# A helical minibinder against a DUF3237 protein

The target is a DUF3237 domain-containing protein from Bacillota, and the sequence used here may represent one domain of it. The site spans several strands and their adjoining loops, where aromatic and aliphatic side chains lie among charged groups and accessible backbone.

Target sequence: MNLEAEHIMTIHVQCSKDMEVRNNGAGFLRVIPIIGGRVEGKICGEVVPGGADWNTSLEADISHVCARYLIKTDDGEYIDVHNEGNIRFDINSKIKTSPKFKADIKGKYAWLNYGVYVAALDFGNQEGQVIITVYKLK

Starting binder, 68 residues: MTEEDLEEILAELRGDPEARRNYDSFVRVLARIARRVLRRRGRISQRAKNMIEFLPPNLRRRVLEAAR

Co-folded model of the target and the binder:
């Protein structure tokens, strides 16, 4: 049996220069500020500045990403994003993460509080741009 | 990890898929390819620069040092 997924949104995240905490005994930690961006798809809006990716190198080719930020929808709601994953830099694997969302249970995006979501991470054409394509498992 | 894995990452960054395999040679392979691209007067795309910045810091640092 194959799982099927539906595209939900594409998040164009703008990042700025990382701040290196360096080796803390559990890995090499850097914090990558999230300074803005745009969301399009079934959800349209902006990435609210002030979030960041807590990014830990576990090995020479393995990182743990843990991004936390808000999306402000065009119709004025806020969605909490917690996008996490272990990434191996490898030709045969595409970067995937496991985002989780929290939204107002009385709002238009309450459906984000439920289900299983996956994301693909790619890079954009602007300096510091990361592209997160979000899918919901059916 | 193999050198071929590394070469494909670099190819995606620079649009040049030529590579050899060897995980132990991450830095040497990245630097050799970067020098080859620069000698051809190739430009590194912004997408590729973004990927390099996303690499684990030790790998990123060695790549940048070896490419100078």
């Amino acid at each position: 049996m194959n799982l099927e997924a539906e595209h939900i949104m594409t998040i164009h995240v703008q990042c700025s220069k990382d701040m290196e905490v360096r080796n803390n005994g559990a890995g090499f930690l850097r914090v990558i500020p999230i300074i803005g961006g745009r969301v399009e798809g079934k959800i349209c809006g902006e990435v609210v500045p002030g979030g960041a990716d807590w990014n830990t190198s576990l090995e020479a080719d393995i990182s743990h990403v843990c991004a936390r930020y808000l999306i402000k929808t065009d119709d004025g709601e806020y969605i909490d994003v917690h996008n996490e994953g272990n990434i191996r830099f490898d030709i045969n694997s595409k970067i995937k993460t496991s985002p989780k969302f929290k939204a107002d249970i009385k709002g238009k995006y309450a459906w984000l509080n439920y289900g299983v979501y996956v994301a693909a991470l790619d890079f954009g054409n602007q300096e510091g741009q990361v592209i997160i394509t979000v899918y919901k498992l059916k | 990890m193999t050198e071929e894995d590394l070469e494909e990452i670099l190819a995606e960054l620079r649009g040049d898929p030529e590579a050899r395999r060897n995980y132990d040679s991450f830095v040497r392979v990245l630097a050799r390819i970067a020098r080859r691209v620069l000698r051809r007067r190739g430009r590194i795309s912004q997408r590729a620069k973004n990927m390099i910045e996303f690499l684990p810091p030790n790998l990123r640092r060695r790549v940048l040092e070896a490419a100078r």

At the outset, the binder's helix 4 lies along target residues 121–129, while the following loop and the start of helix 5 reach target F28, R30 and F89. All structures and binding effects described here are computed, with none measured. Each mutant is built on and compared with the template, meaning the best design up to that point.

## Helix 4 and the turn into helix 5

With F54→I in helix 4, predicted affinity falls. The template's phenylalanine sits among target I87, F89, L121 and F123, and its backbone hydrogen-bonds to target R30. The mutant cannot be placed reliably on the target. Isoleucine is also hydrophobic, but it is shorter and β-branched, so this pocket probably selects for shape as well as nonpolar character.

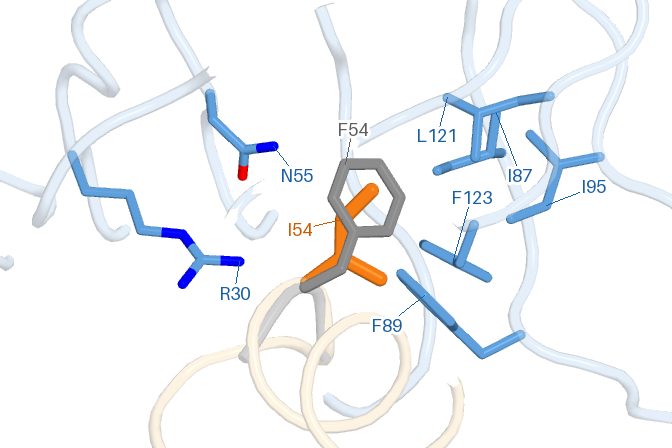
Binder F54→I, with the old side chain in gray, the new one in orange, and target residues including R30, I87, F89, L121 and F123 in blue. In every panel, a dashed line is a polar contact in that particular model; the text counts only contacts that most of the models share.

The mutant combining R47→S and M51→V, both in helix 4, is predicted to bind worse. Binder R47 forms a salt bridge with target D122 and a hydrogen bond to the backbone of target F123, and both original side chains rest against F123. No dependable pose emerges for the mutant. The shorter replacements may fail to reach this strand, though their effects cannot be separated.

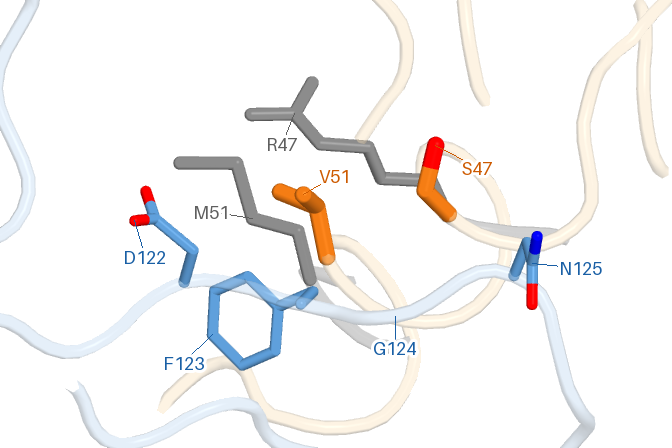
Binder R47→S and M51→V beside target D122, F123, G124 and N125.

Making Y23→N in helix 3 and P57→V in helix 5 raises predicted affinity, and this mutant becomes the template. Binder position 23 gives up its contact with target D61. The valine keeps proline's contact with target F28, adds R30, and makes a backbone hydrogen bond to target S57, while binder P56 picks up target I62. Replacing proline frees a backbone NH, which could explain the new bond, but neither substitution is tested alone.

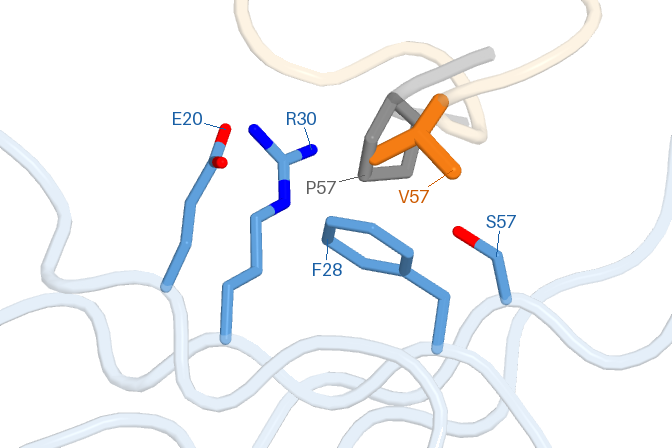
Binder P57→V with target E20, F28, R30 and S57.

Together, N50→F in helix 4 and P56→L in the following loop are computed to be strongly unfavorable. Binder N50 hydrogen-bonds to the backbone of target G124, Q126, G128 and Q129, and P56 nestles against target A60, D61, I62 and F89. The mutant has no trustworthy placement. A phenyl ring cannot reproduce the amide's hydrogen bonds, and leucine removes proline's restraint on the loop, so either could be responsible.

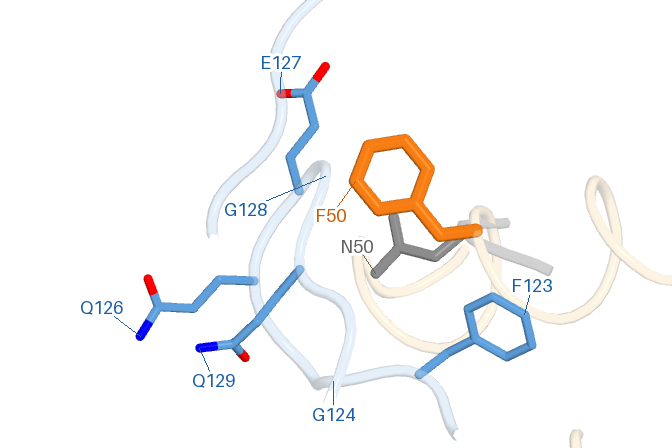
Binder N50→F, with the mutant laid onto the earlier design's pose, near target F123, G124 and Q126 through Q129.

Predicted affinity decreases with F26→S in helix 3 and E53→I in helix 4. Binder F26 covers target F89, D90 and I91, whereas serine makes no lasting contact. Binder position 53 goes from a backbone hydrogen bond with target R30 to merely grazing it, and binder R47 loses contacts along target 123–125. Binder R14 gains a hydrogen bond to target N92 and binder F54 reaches target C15 and I32, apparently without making up the loss.

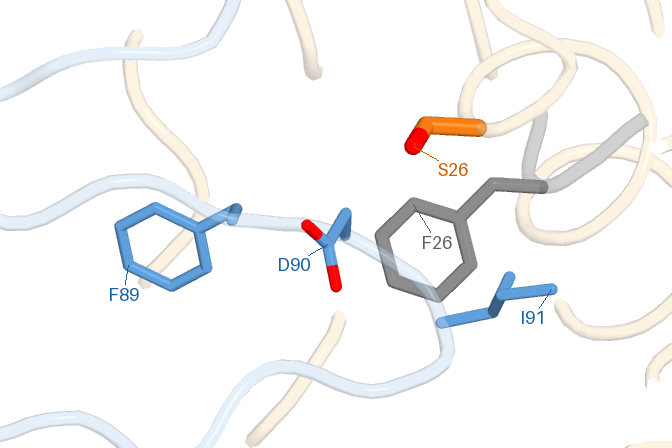
Binder F26→S opposite target F89, D90 and I91.

The helix 4 pair Q46→D and F54→W is predicted to bind worse. In the template, binder Q46 lies along target N125, Q126 and E127, and F54 is surrounded by target V65, F89, L121 and F123. The mutant's pose is uncertain. An indole may be too large for the pocket, and aspartate may be repelled by target E127.

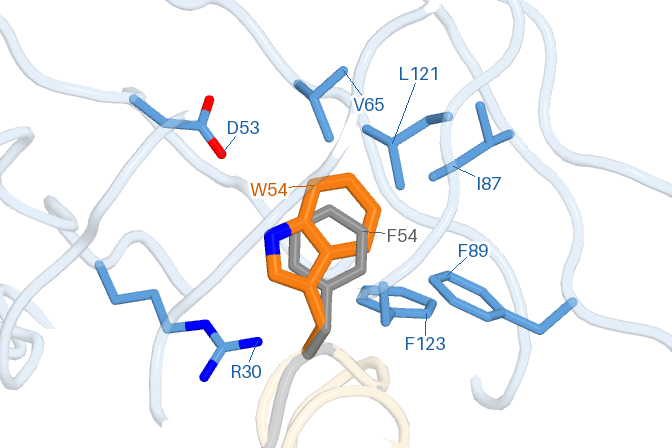
Binder F54→W among target residues including V65, I87, F89, L121 and F123.

## Around the target's 89–92 loop

Restoring tyrosine with N23→Y, alongside L55→M in the loop, is computed to be favorable, and both substitutions are carried forward. Binder Y23 meets target A60 and D61, where asparagine had no stable partner. Methionine preserves leucine's contact with target F89 and its backbone hydrogen bond to target R30. Elsewhere, binder R14 engages target N92 and binder L30 meets target F89, while binder F26 leaves target D90 and I91 and binder R47 loses its hydrogen bond to target F123. The gain could come from the restored ring, the more flexible methionine, or both.

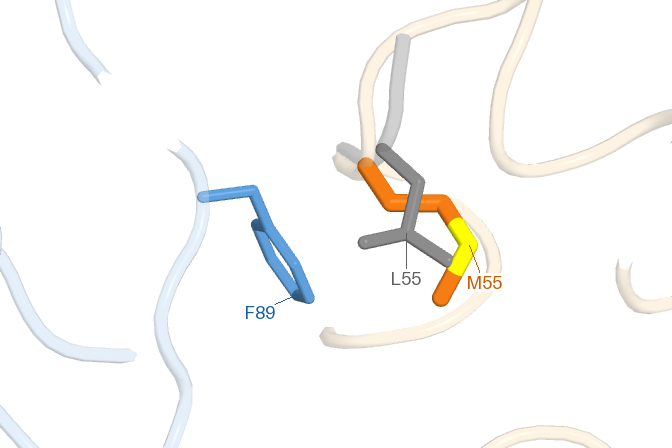
Binder L55→M next to target F89.

With L13→N in helix 1 and M51→W in helix 4, predicted affinity falls. Binder L13 leans on target I91 and N92, and asparagine holds neither. Tryptophan keeps methionine's contact with target F123 but exchanges I91 for F89 and I95, while binder F26 loses target F89. Both positions thus withdraw from target I91, which suggests that covering this hydrophobic side chain matters.

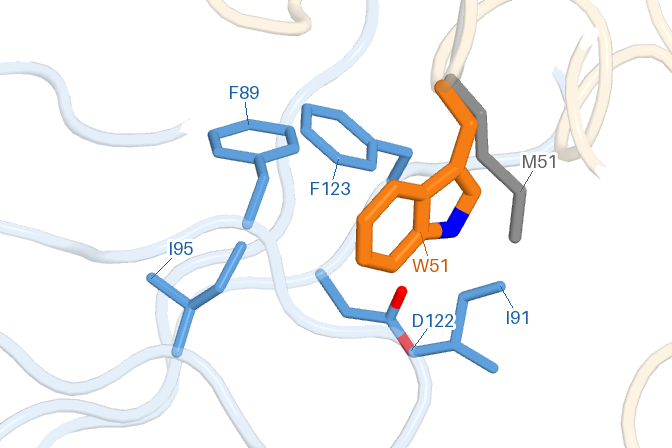
Binder M51→W with target F89, I91, I95, D122 and F123.

The mutant carrying L10→F in helix 1 and L30→M in helix 3 is predicted to bind far worse. Phenylalanine touches target I91 as leucine did, but methionine gives up L30's contacts with target F89 and I91. Binder N58 also loses its backbone hydrogen bond to target S57. Both substitutions remain hydrophobic, so the likely difficulty is shape, perhaps including how the binder's helices fit together.

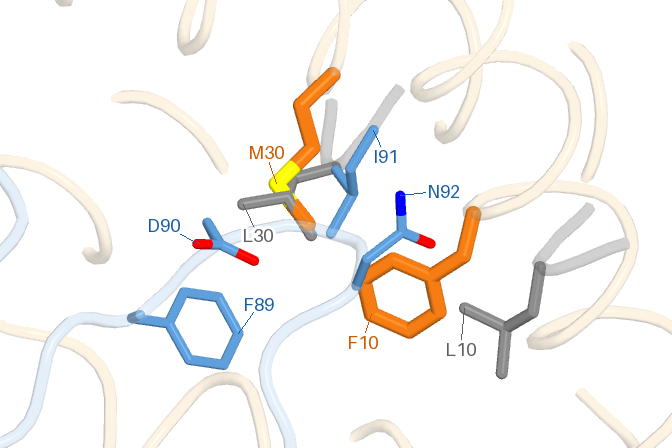
Binder L10→F and L30→M near target F89, D90, I91 and N92.

On its own, D24→S in helix 3 lowers predicted affinity sharply. Neither side chain makes a persistent contact with the target. Even so, binder L30 and L59 lose target F89, and binder N58 loses its backbone bond to target S57, while binder P56 gains target A60 and I62. Local contacts do not explain this; the aspartate may help organize the binder itself.

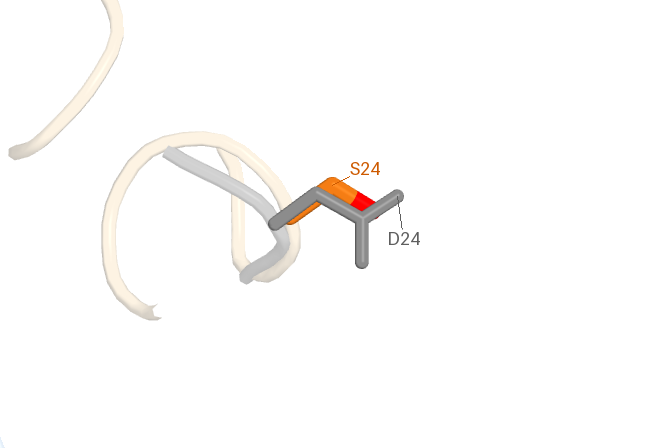
Binder D24→S, with no target residue close enough to be drawn.

Pairing M51→W with V57→T in helix 5 is computed to be strongly unfavorable. Here tryptophan retains target I91 and F123 and adds F89. Threonine keeps target F28 and makes a backbone hydrogen bond to target S57, but loses valine's contact with target R30, and binder R14 no longer bonds to target N92. These modest changes hardly account for so large an effect. Both mutants containing W51 fare poorly, which casts suspicion on its bulk without isolating it.

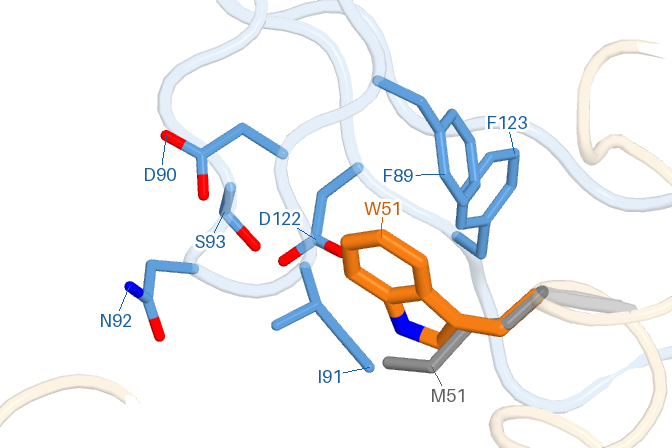
Binder M51→W beside target F89 through S93, D122 and F123.

Predicted affinity decreases steeply with A31→R in helix 3. Neither residue engages the target consistently. Binder F26 and L30 nevertheless lose target F89, and the bond from binder R14 to target N92 disappears, although binder N50 and P56 gain contacts. A long, charged side chain replacing alanine may shift the helices that cover this target loop.

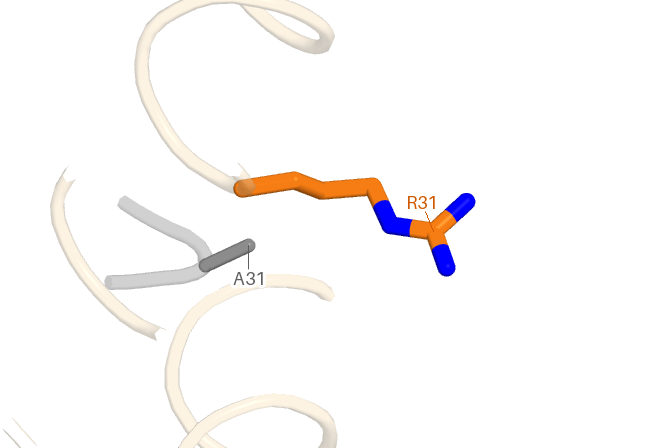
Binder A31→R, with the old binder laid onto the new pose and no target residue near enough to be drawn.

## The central pocket and its flanks

The combination of G15→A in helix 1 and E65→R in helix 5 is predicted to bind better and becomes the template. Neither position has a regular partner on the target, before or after. Binder P56 trades target D61 for S63, which does not readily explain the gain. Alanine favors a helix more than glycine does, and the charge reversal may suit a site with several acidic residues, but both ideas are conjecture.

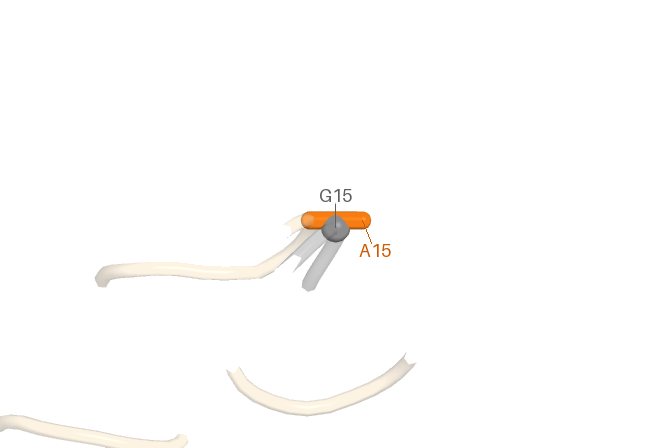
Binder G15→A, with no target residue within drawing range.

With F54→Y in helix 4 and L59→P in helix 5, predicted affinity falls a long way. In this template, binder F54 contacts target C15, I32, F123, G128 and V130, and L59 lies against target D61 and F89. The mutant yields no reliable complex. Tyrosine would bring a hydroxyl into a largely nonpolar pocket, while proline could distort the helix and remove leucine's packing.

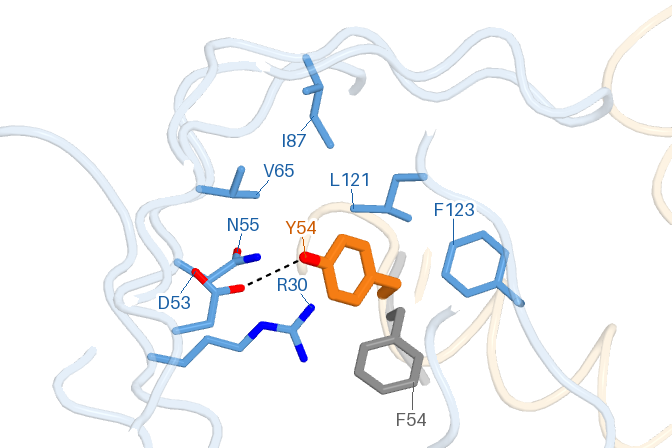
Binder F54→Y among target residues including R30, V65, I87, L121 and F123.

The single substitution L10→M in helix 1 increases predicted affinity and is kept. Leucine contacts target I91; methionine retains that contact, extends to target N92, and makes a hydrogen bond to N92 through its own backbone. Binder R47 loses its packing against target F123. The longer, unbranched side chain probably lets helix 1 settle more closely against the loop, whereas the rigid phenylalanine tried earlier reached only I91.

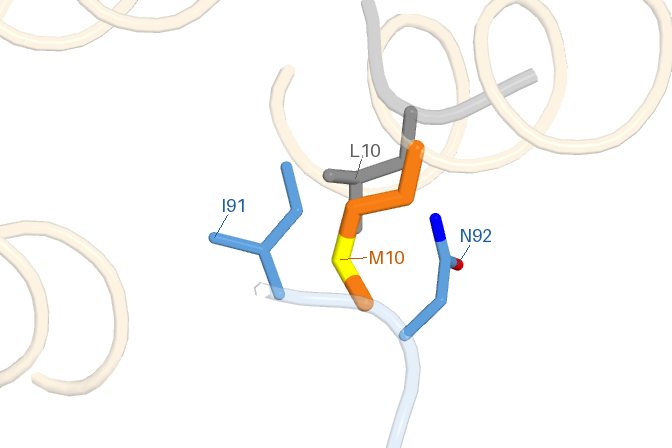
Binder L10→M with target I91 and N92.

The mutant with Q46→G in helix 4 and N58→H in helix 5 is predicted to bind worse. Glycine only brushes target G124 and N125, where glutamine lay along N125 through E127. Histidine rests against target S57 and A60 but lacks asparagine's hydrogen bonds to target S57 and the backbone of target L58. A new main-chain bond between binder L59 and target A60 seems insufficient to compensate, and glycine may also loosen the helix.

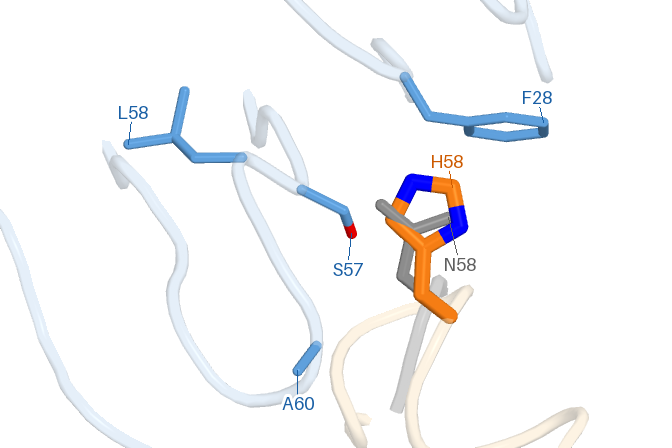
Binder N58→H near target F28, S57, L58 and A60.

Combining the reversion M10→L with P56→L in the loop is computed to be highly unfavorable. Binder M10 engages target I91 and N92, and P56 fits against target S57, S63 and F89; the mutant cannot be positioned with any certainty. Earlier templates had a defined interface with L10, whereas both mutants containing L56 lack one. That points toward the loss of proline as the larger problem, although it is never tested alone.

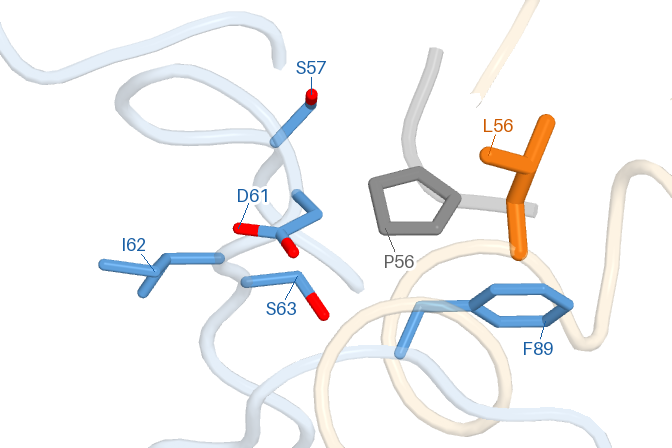
Binder P56→L, with the mutant laid onto the earlier design's pose, beside target S57, D61, I62, S63 and F89.

Making Q46→R and E53→D in helix 4 leaves predicted affinity essentially unchanged, and the template is retained. Arginine lies along target N125, Q126 and E127 just as glutamine does. Aspartate preserves the backbone hydrogen bond to target R30 but brings its negative charge near target E127. Both substitutions may be nearly neutral, or their effects may cancel.

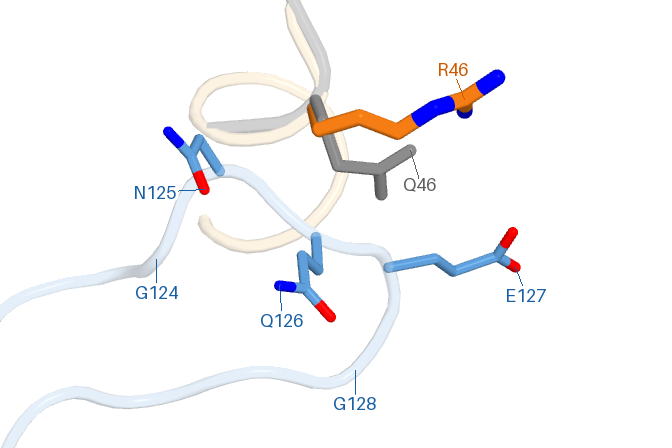
Binder Q46→R alongside target G124 through G128.

## The interface as a whole

The best design overall is the template carrying L10→M, G15→A, L55→M, P57→V and E65→R, with the original tyrosine restored at position 23. It is predicted to bind far better than the starting binder, and its interface is modelled with confidence.

Final binder: MTEEDLEEIMAELRADPEARRNYDSFVRVLARIARRVLRRRGRISQRAKNMIEFMPVNLRRRVLRAAR

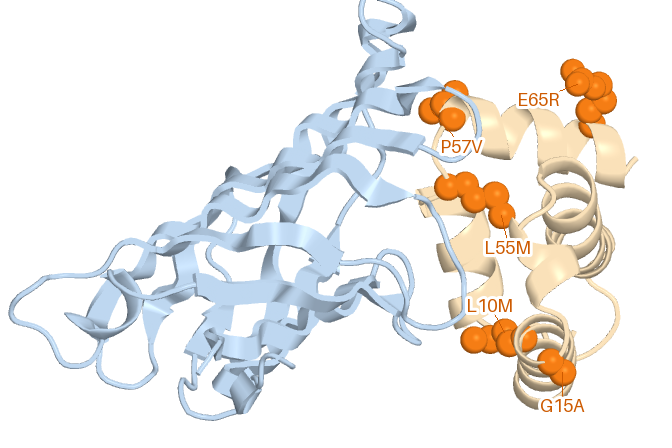
The whole final complex, with the target in pale blue, the binder in pale orange, and side chains that differ from the start as orange spheres.

At the center, the predictions favor phenylalanine at binder position 54, in the hydrophobic pocket beside target F123, and an asparagine at 50 that hydrogen-bonds to the backbone of target 124–129. They favor proline at binder 56, followed by valine and asparagine, which hydrogen-bond to target S57. Binder positions 53 and 55 hold target R30 through their backbones and appear to accept conservative substitutions, while a long polar side chain suits position 46.

Around target F89 and I91, the predictions favor a closely fitted hydrophobic cover from binder M10, L13, F26, L30, M51, M55 and L59. At its edges, binder R14 hydrogen-bonds to target N92, binder Y23 meets target A60 and D61, and binder R20, which is never varied, forms salt bridges with target D61 and D90. Only the benefit of M10 is isolated by a single substitution; most other preferences rest on paired changes.

The predictions argue against reshaping binder F54, replacing P56 with leucine, putting tryptophan at 51 or proline at 59, and trading the amides at 50 and 58 for rings. They also disfavor small polar residues in the hydrophobic cover. Finally, they favor keeping binder D24 and A31, where a substitution can cost a great deal of predicted affinity even without a direct contact to the target.